Editing a minibinder against a bacterial phosphoesterase

The target is a bacterial phosphoesterase, or possibly one domain of it.

Target sequence: MKVVVFSDTHLNHVNRDLERLCDRYCREADLVIHLGDWVRAPVLDFFEQYPLEGVCGNMDDAVLRSRLPDRKVLHLNGHRVGIVHGWGPGGDLRARLRGEFSGVEAILYGHTHLPFKGTEDGVFWMNPGSVFSGRGRVRSSLAILHLGPTIDGEIVEL

Starting minibinder sequence: HPLTQAELFRIYDELREEFLDLLDEFADKLEEAESEEEEEEVMDYWFDKFFEFYKENASKLTPKYMKDLIIDTTKILELSIEEILSR

Here is the predicted structure of the unmutated complex.
Amino acid sequence: MKVVVFSDTHLNHVNRDLERLCDRYCREADLVIHLGDWVRAPVLDFFEQYPLEGVCGNMDDAVLRSRLPDRKVLHLNGHRVGIVHGWGPGGDLRARLRGEFSGVEAILYGHTHLPFKGTEDGVFWMNPGSVFSGRGRVRSSLAILHLGPTIDGEIVEL
Amino acid sequence: HPLTQAELFRIYDELREEFLDLLDEFADKLEEAESEEEEEEVMDYWFDKFFEFYKENASKLTPKYMKDLIIDTTKILELSIEEILSR
Repeated sequence: MKVVVFSDTHLNHVNRDLERLCDRYCREADLVIHLGDWVRAPVLDFFEQYPLEGVCGNMDDAVLRSRLPDRKVLHLNGHRVGIVHGWGPGGDLRARLRGEFSGVEAILYGHTHLPFKGTEDGVFWMNPGSVFSGRGRVRSSLAILHLGPTIDGEIVEL
Repeated sequence: HPLTQAELFRIYDELREEFLDLLDEFADKLEEAESEEEEEEVMDYWFDKFFEFYKENASKLTPKYMKDLIIDTTKILELSIEEILSR
């Protein structure tokens, strides 16, 4: 099972870059996940053309908050995967987010705009980074998650 | 009355976004620079602006969370400078 993971798009409307990116990465994906900070409904509407799961981020408006959960546990190819955006300082964010889930094999999160992949205390962690970081932020990225007998994944620099 | 952790984290997230907006402007100016002298002028001007941002907002957070904001935003700033100057 191949999953493409986005976070922190920070778009008010769909643009050509988003369209091209999804044509390249989302057409062959079994699922698309967006971890929040979309930040307007037209972006969510665009992603709904794909098999989609998503959560609300800190900068998302009331319309998005009415359509998206704050967190969710997904059952993907026999694995329990937690998804959440995140909040507050980055230094202890994973420790705080760990407390928000029980019985998960993986936690996918955003918020920091900094990509991360690693295993901590038997939990696989992934942050895809920010898809459109702007000029002055770190390099744009997304993630690909592979759900086979084990959970595996990679950060894709854009 | 003292602010809750949740209220302080909401303020933290808002200030981080404001810093990132300043960082975008800095990055535009740094990319436009055509010489090492212009790069230094952009650095000097914008580092003063970042310092004033922290100074103006220091009372909105606890000392601990203000330190966390500075650490988190400095990390992003350093990575941004490295990315731009390595292109």

The structures and binding effects described here may be plausible, but all are computed predictions and none has been measured.

The first mutant changes L to F at position 23, in the binder's first helix, and comes out behind in the prediction. The leucine rests against target G136, and the larger ring also reaches R137. Along the same helix, binder D13 loses its hydrogen bond to target N58, and binder R16 loses its bond to the H111 backbone. The extra bulk may disturb how the helix sits. The starting design remains the parent sequence, the one that each new mutant is built on and compared with.

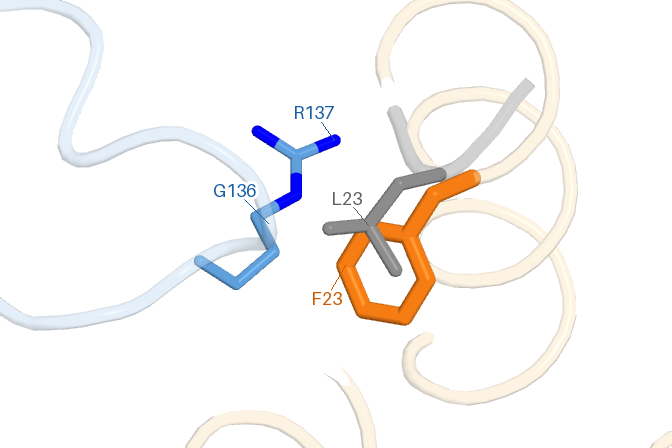
L to F at position 23 near target G136 and R137, with the old side chain gray, the new one orange and target residues blue. Only one of the repeated predictions is pictured each time, with dashes for its possible hydrogen bonds; the discussion ignores those that don't recur across predictions.

Combining E to K at position 17 with E to D at position 83 gives a mutant that comes out far behind in the prediction. In the parent sequence, E17 touches target M59 and lies near the like-charged D37, while E83, in the third helix, forms a salt bridge with target R139. A lysine might seem to relieve the repulsion, but the mutant cannot be placed reliably on the target, and neither edit can be blamed alone.

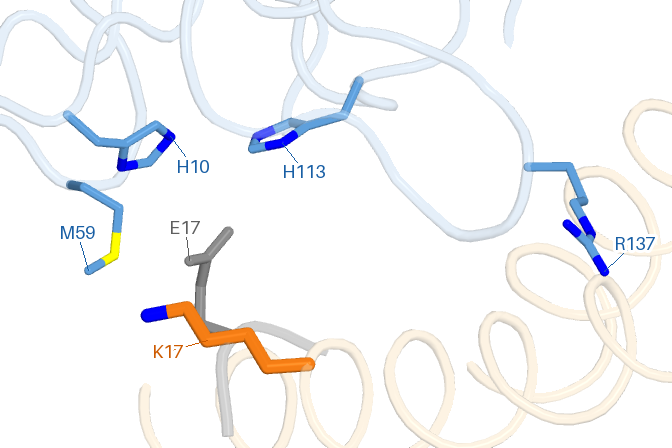
E to K at position 17, with target H10, M59, H113 and R137.

With D to P at position 28, the prediction comes out about level. Neither residue makes lasting contact with the target. Proline usually strains a helix, but any such cost goes unseen here, and the parent sequence keeps D28.

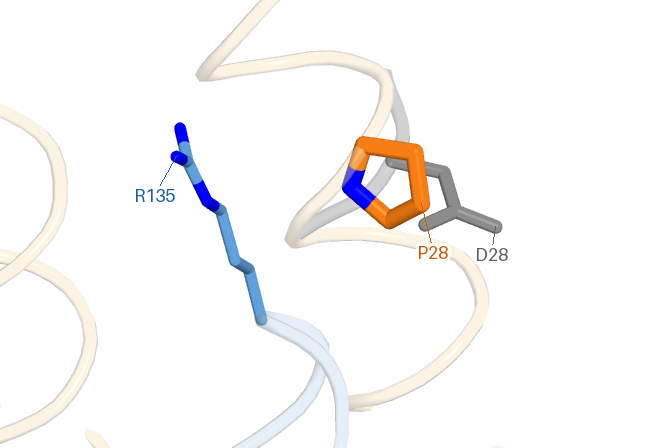
D to P at position 28, with target R135.

Changing E to A at position 83 puts the mutant ahead in the prediction. The salt bridge to target R139 disappears, and the alanine only grazes R137. The hydrogen bonds from binder D13 and R16 that vanished with F23 vanish here too, so their loss alone is a poor guide to the outcome. Binder E17 no longer sits close to target D37, but that was also true with F23, and the contacts do not explain the gain. A83 enters the parent sequence.

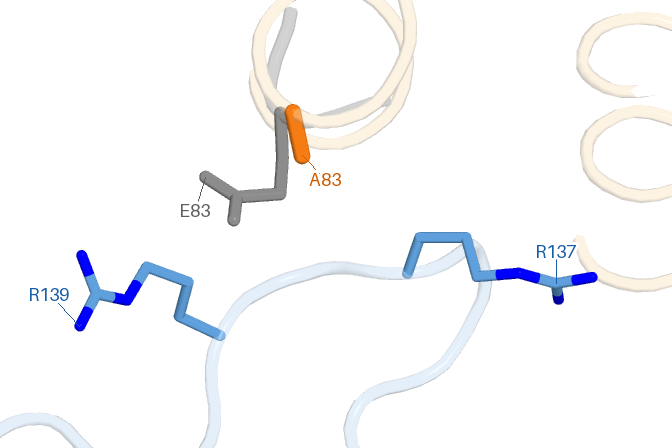
E to A at position 83, with target R137 and R139.

The next mutant pairs L to W at position 23 with D to W at position 72, and it comes out far behind in the prediction. W23 extends from target G136 to R135 and V138. In the third helix, D72 only brushed target L114, whereas W72 lies against T112 and hydrogen-bonds to its backbone. Meanwhile binder R16 moves from T112 to H111, and binder E17 loses a salt bridge with target R135. The bulky rings plausibly gain their contacts at their neighbors' expense, and both are discarded.

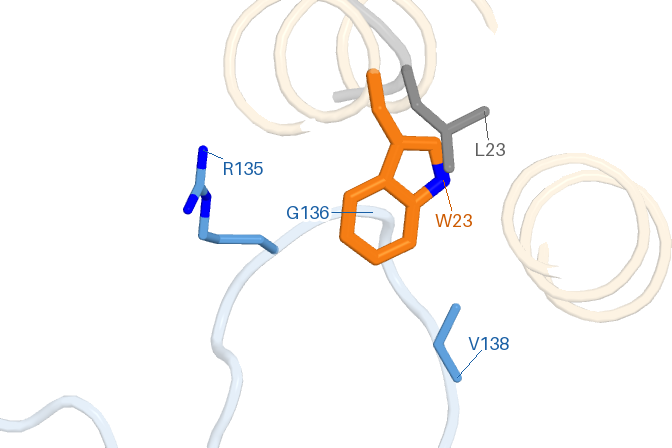
L to W at position 23, with target R135, G136 and V138.

For E to F at position 31, in the first helix, the mutant comes out ahead in the prediction. The glutamate formed a salt bridge with target R137, and the phenylalanine stays against that arginine without the charge pairing. An aromatic face can suit arginine's flat, positive end and the carbon chain behind it, which may explain the gain. Binder D72 also acquires a hydrogen bond to the target G90 backbone. F31 is carried forward.

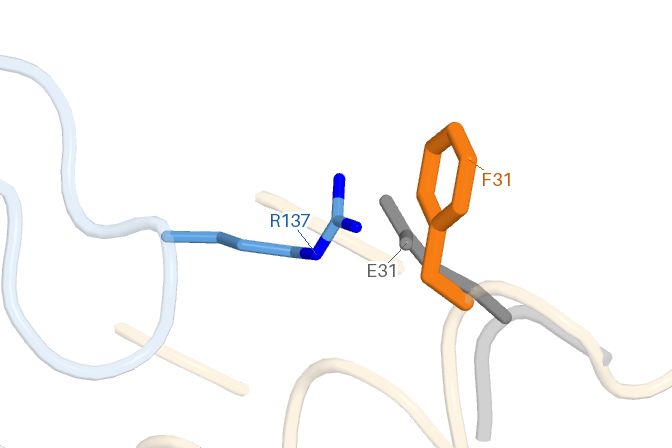
E to F at position 31, with target R137.

An edit of E to Q at position 39 leaves the prediction essentially unchanged. This site in the second helix has no consistent contact with the target before or after, so removing its charge would be expected to matter little. E39 stays.

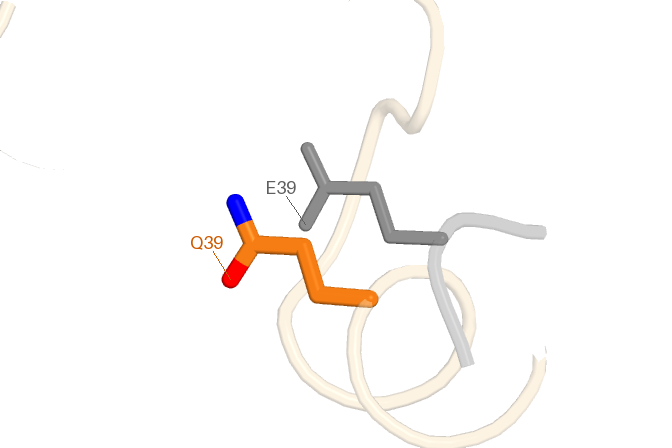
E to Q at position 39, with no target residue near enough to draw.

The mutant with Y to I at position 12 comes out far behind in the prediction. The tyrosine, in the first helix, lies across target G88 and P89, where exposed backbone and a proline ring offer a good resting place for a flat side chain. With isoleucine, no dependable bound arrangement emerges. A short, branched side chain probably cannot cover this surface as a ring does.

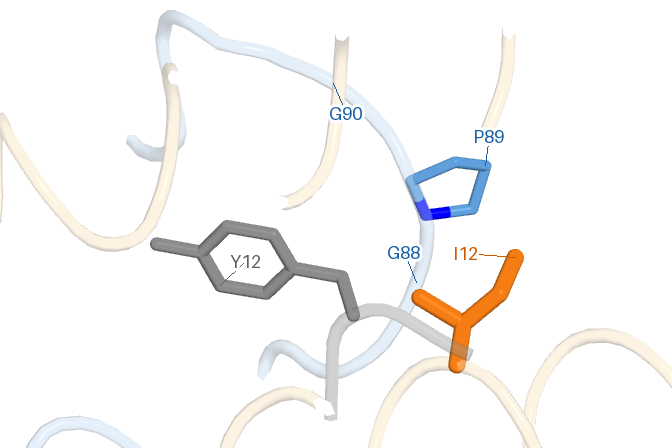
Y to I at position 12, with target G88, P89 and G90.

Making Y to H at position 12 together with R to F at position 16 brings the mutant out roughly even in the prediction. Histidine keeps the contact with target G88 and P89, consistent with a preference for rings. F16 gives up the arginine's hydrogen bonds to the target H111 and T112 backbones and only skims T112, while binder D72 gains contact with P89. Those bonds appear dispensable, although the edits could be offsetting each other. Neither is adopted from this mutant.

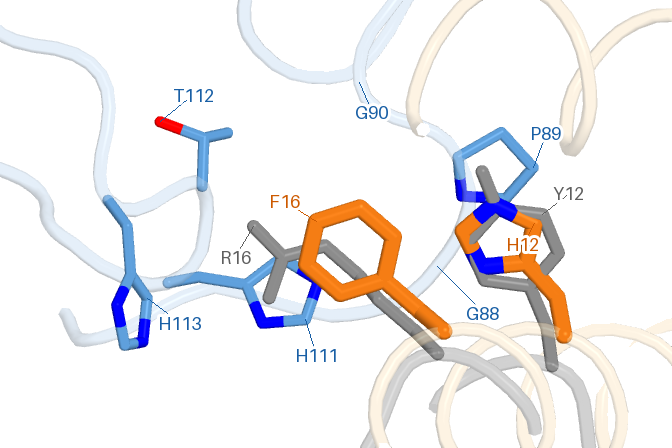
Y to H at position 12 and R to F at position 16, with target G88, P89, H111 and T112.

When D to S at position 13 accompanies L to K at position 23, the mutant comes out far behind in the prediction. In the parent sequence, D13 hydrogen-bonds to target H111 and the G88 backbone, and L23 meets G136. Serine may be too short for those bonds, and lysine brings a positive charge toward an arginine-rich loop. With no trustworthy model of the mutant complex, either or both could be responsible.

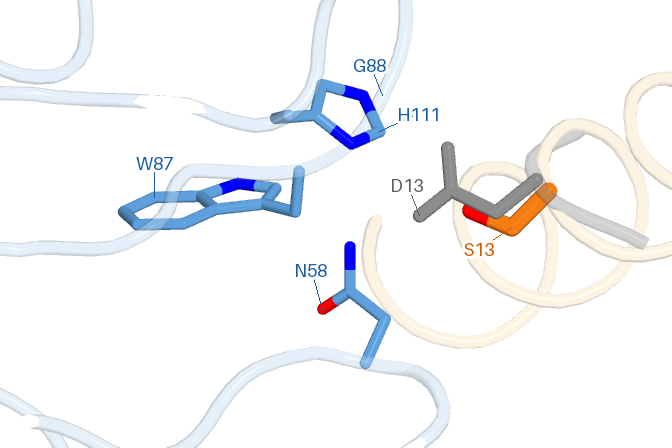
D to S at position 13, laid onto the parent sequence's pose, with target N58, W87, G88 and H111.

S to E at position 80, in the third helix, also comes out far behind in the prediction. The small serine sits against target G136 and hydrogen-bonds to its backbone. Glutamate bonds to the R137 backbone instead, and the binder settles into a different position. Binder D24 gains a salt bridge with R137 and D13 a bond to N58, but E17 and L20 lose their hold on target R135. A negative charge looks attractive near these arginines, yet the longer side chain apparently does not fit the existing arrangement.

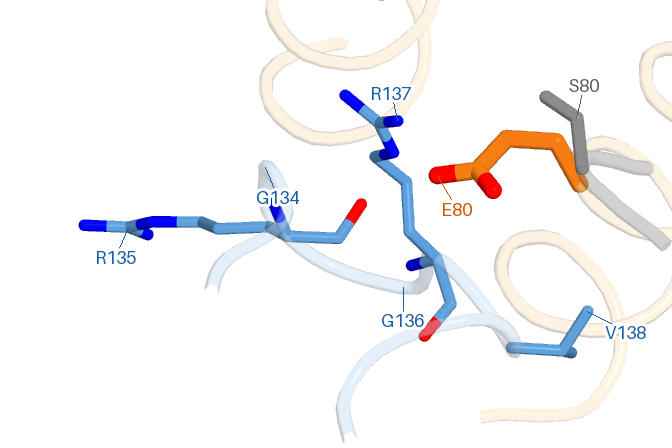
S to E at position 80, with target R135, G136 and R137.

Swapping L to W at position 20 leaves the mutant behind in the prediction. Both residues, midway along the first helix, touch target R135 and hydrogen-bond to it through their own backbone. Tryptophan adds contacts with target H113 and V138, but binder S80 no longer nestles against G136. The large ring may wedge the loop away from the third helix, so L20 is retained.

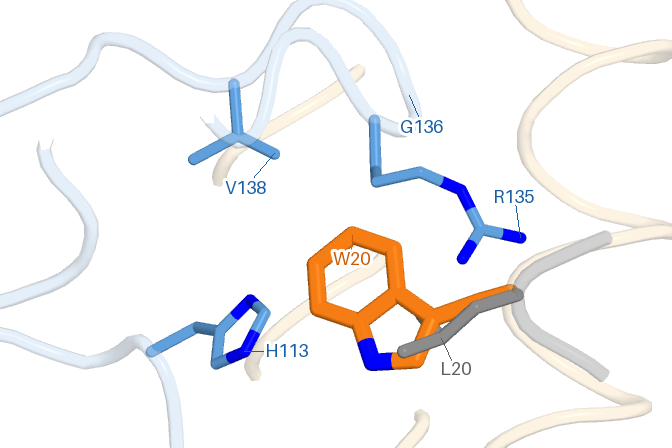
L to W at position 20, with target H113, R135 and V138.

With D to Y at position 24, the mutant comes out far behind in the prediction. The aspartate, in the first helix, forms a salt bridge with target R135 and a hydrogen bond to the G136 backbone. Tyrosine removes the charge and adds bulk, and the model no longer finds a convincing placement for the binder. A compact acid seems to suit this loop.

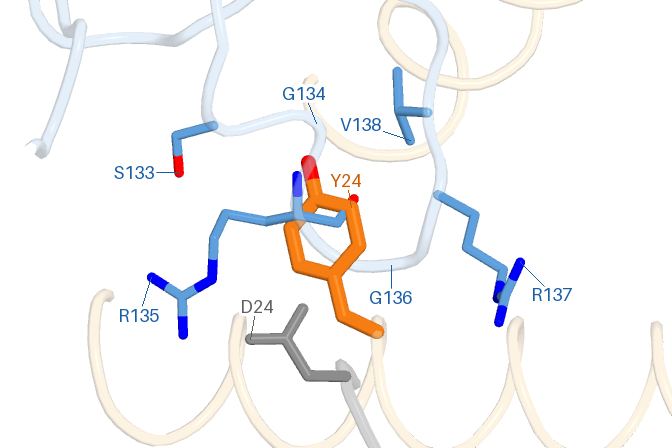
D to Y at position 24, laid onto the parent sequence's pose, with target G134, R135, G136 and R137.

A mutant carrying R to F at position 16 and A to D at position 27 comes out ahead in the prediction. F16 rests on target T112 without the arginine's backbone bonds. Farther along the first helix, A27 touched target G136 and R137, whereas D27 meets V138 and forms a salt bridge with R139. The binder repositions: E17 and L20 leave target R135, L20 reaches H113, D13 bonds to N58, and E17 approaches the like-charged D8. The new salt bridge is an appealing explanation, but neither edit is tested alone. Both join the parent sequence.

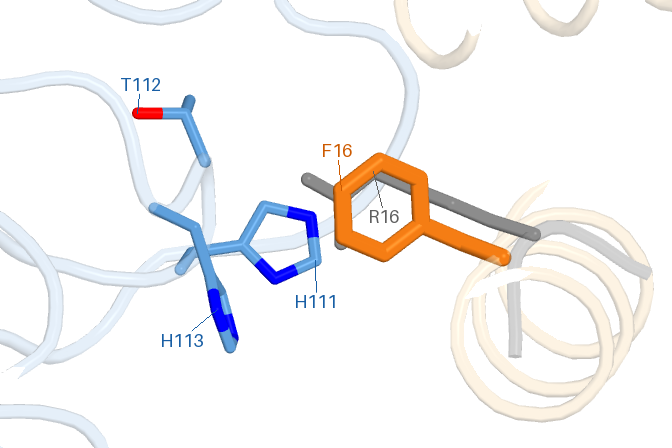
R to F at position 16, with target H111, T112 and H113.

Reversing a charge with D to K at position 72 sends the mutant far behind in the prediction. The aspartate hydrogen-bonds to the target G90 backbone, while the lysine leans against T112. Binder D68 picks up bonds to the G90 and G91 backbones, but binder D24 loses its bond to the G134 backbone and K75 leaves target L114. Like W72 earlier, lysine reaches T112, so a long side chain here may disrupt the surrounding fit. D72 stays.

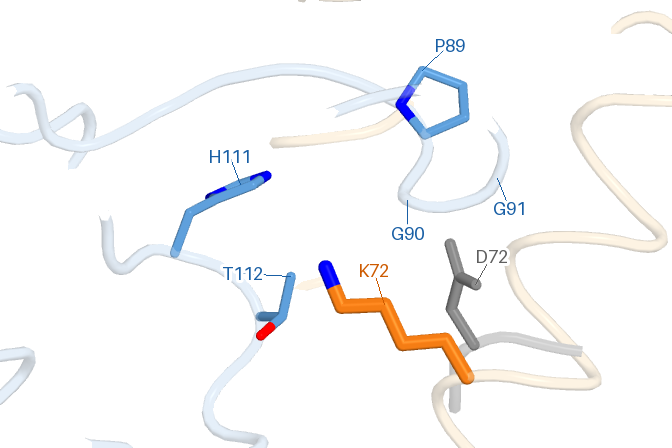
D to K at position 72, with target G90, G91 and T112.

The prediction comes out about the same for Y to W at position 12 combined with Y to L at position 65. W12 still covers target G88 and P89, again fitting the preference for a ring. In the third helix, L65 touches P89 as the tyrosine did. Binder F31 loses contact with target R137 without an evident net cost. The parent sequence keeps both tyrosines.

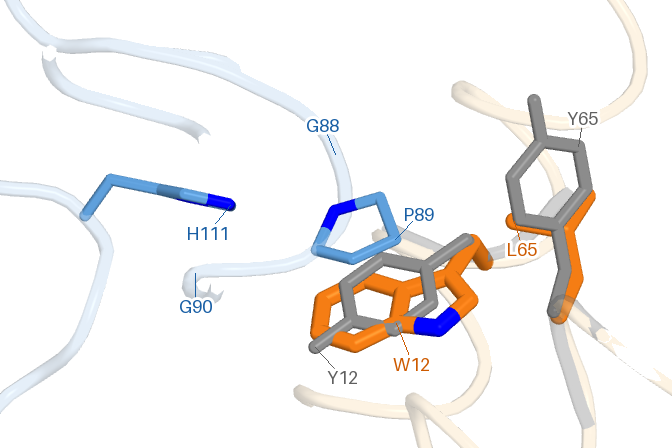
Y to W at position 12 and Y to L at position 65, with target G88, P89 and G90.

Changing D to I at position 24 puts the mutant behind in the prediction. In the current arrangement, D24 hydrogen-bonds to the target G134 backbone and pairs with R139. Isoleucine can do neither and makes no sustained contact, and binder A83 also loses touch with target V138. Together with the tyrosine result, this suggests that the acid matters even when its partners change.

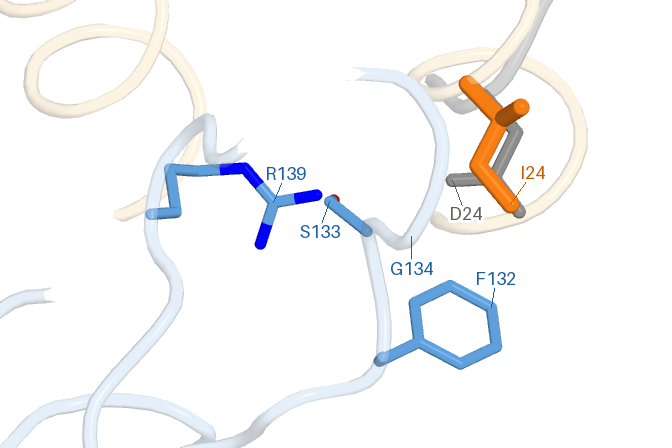
D to I at position 24, with target G134 and R139.

The mutant with D to S at position 27 and D to L at position 68 comes out far behind in the prediction. S27 gives up target V138 and the R139 salt bridge for G136 and R137, while L68 touches P89 as the aspartate did. Binder E17 and L20 return to target R135, which binder D21 also pairs with, but L20 leaves H113 and D24 loses its G134 bond. This partial return to the earlier arrangement suggests that D27 helps hold the newer one, though L68 may share the blame.

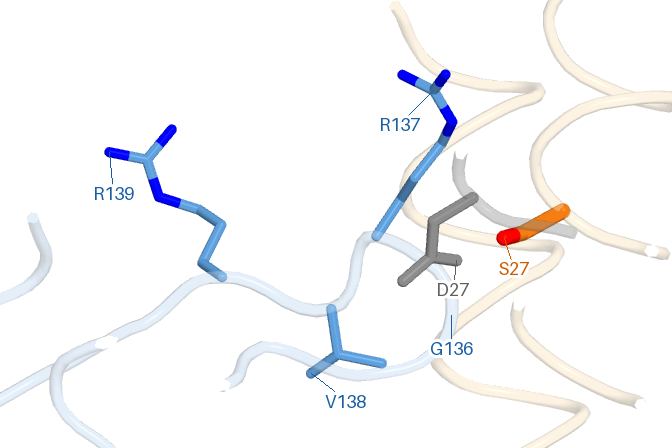
D to S at position 27, with target G136, R137, V138 and R139.

The best design therefore carries R to F at position 16, A to D at position 27, E to F at position 31 and E to A at position 83. It comes out far ahead of the start in the prediction, with a confidently modelled interface.

Final sequence: HPLTQAELFRIYDELFEEFLDLLDEFDDKLFEAESEEEEEEVMDYWFDKFFEFYKENASKLTPKYMKDLIIDTTKILELSIEAILSR

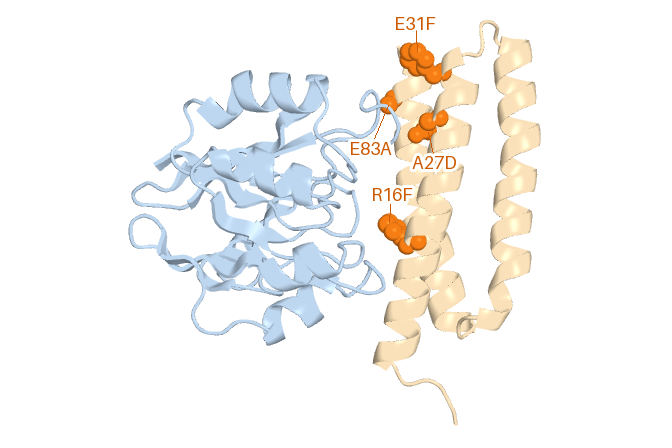
The whole final complex, with the target pale blue, the binder pale orange and the side chains that differ from the start as orange spheres.

The predictions favor a binder whose first and third helices engage the target loops around P89, H111 and R139. At the first, binder F9 meets target W87 through P89 and R96, position 12 does best with a flat ring, and Y65 and D68 flank P89. Short acids at binder positions 13 and 72 supply hydrogen bonds, D13 to target N58, H111 and the G88 backbone, and D72 to the G90 backbone. Binder F16 and L20 rest on target T112 and H113, while K75, I76 and L79 cover L114.

Along the target's arginine-rich loop, the predictions favor aspartate at binder position 24 and, less certainly, 27, both paired with R139. Binder D28, once out of contact, now pairs with R135. Elsewhere on this loop, uncharged side chains fare better than glutamate: phenylalanine at 31 against R137, serine at 80 against R139 and alanine at 83 against V138. The edits to avoid are large rings at 20 and 23, a branched aliphatic residue at 12, a hydrophobic replacement for D24, and long side chains at 72 and 80, even when they promise extra contacts.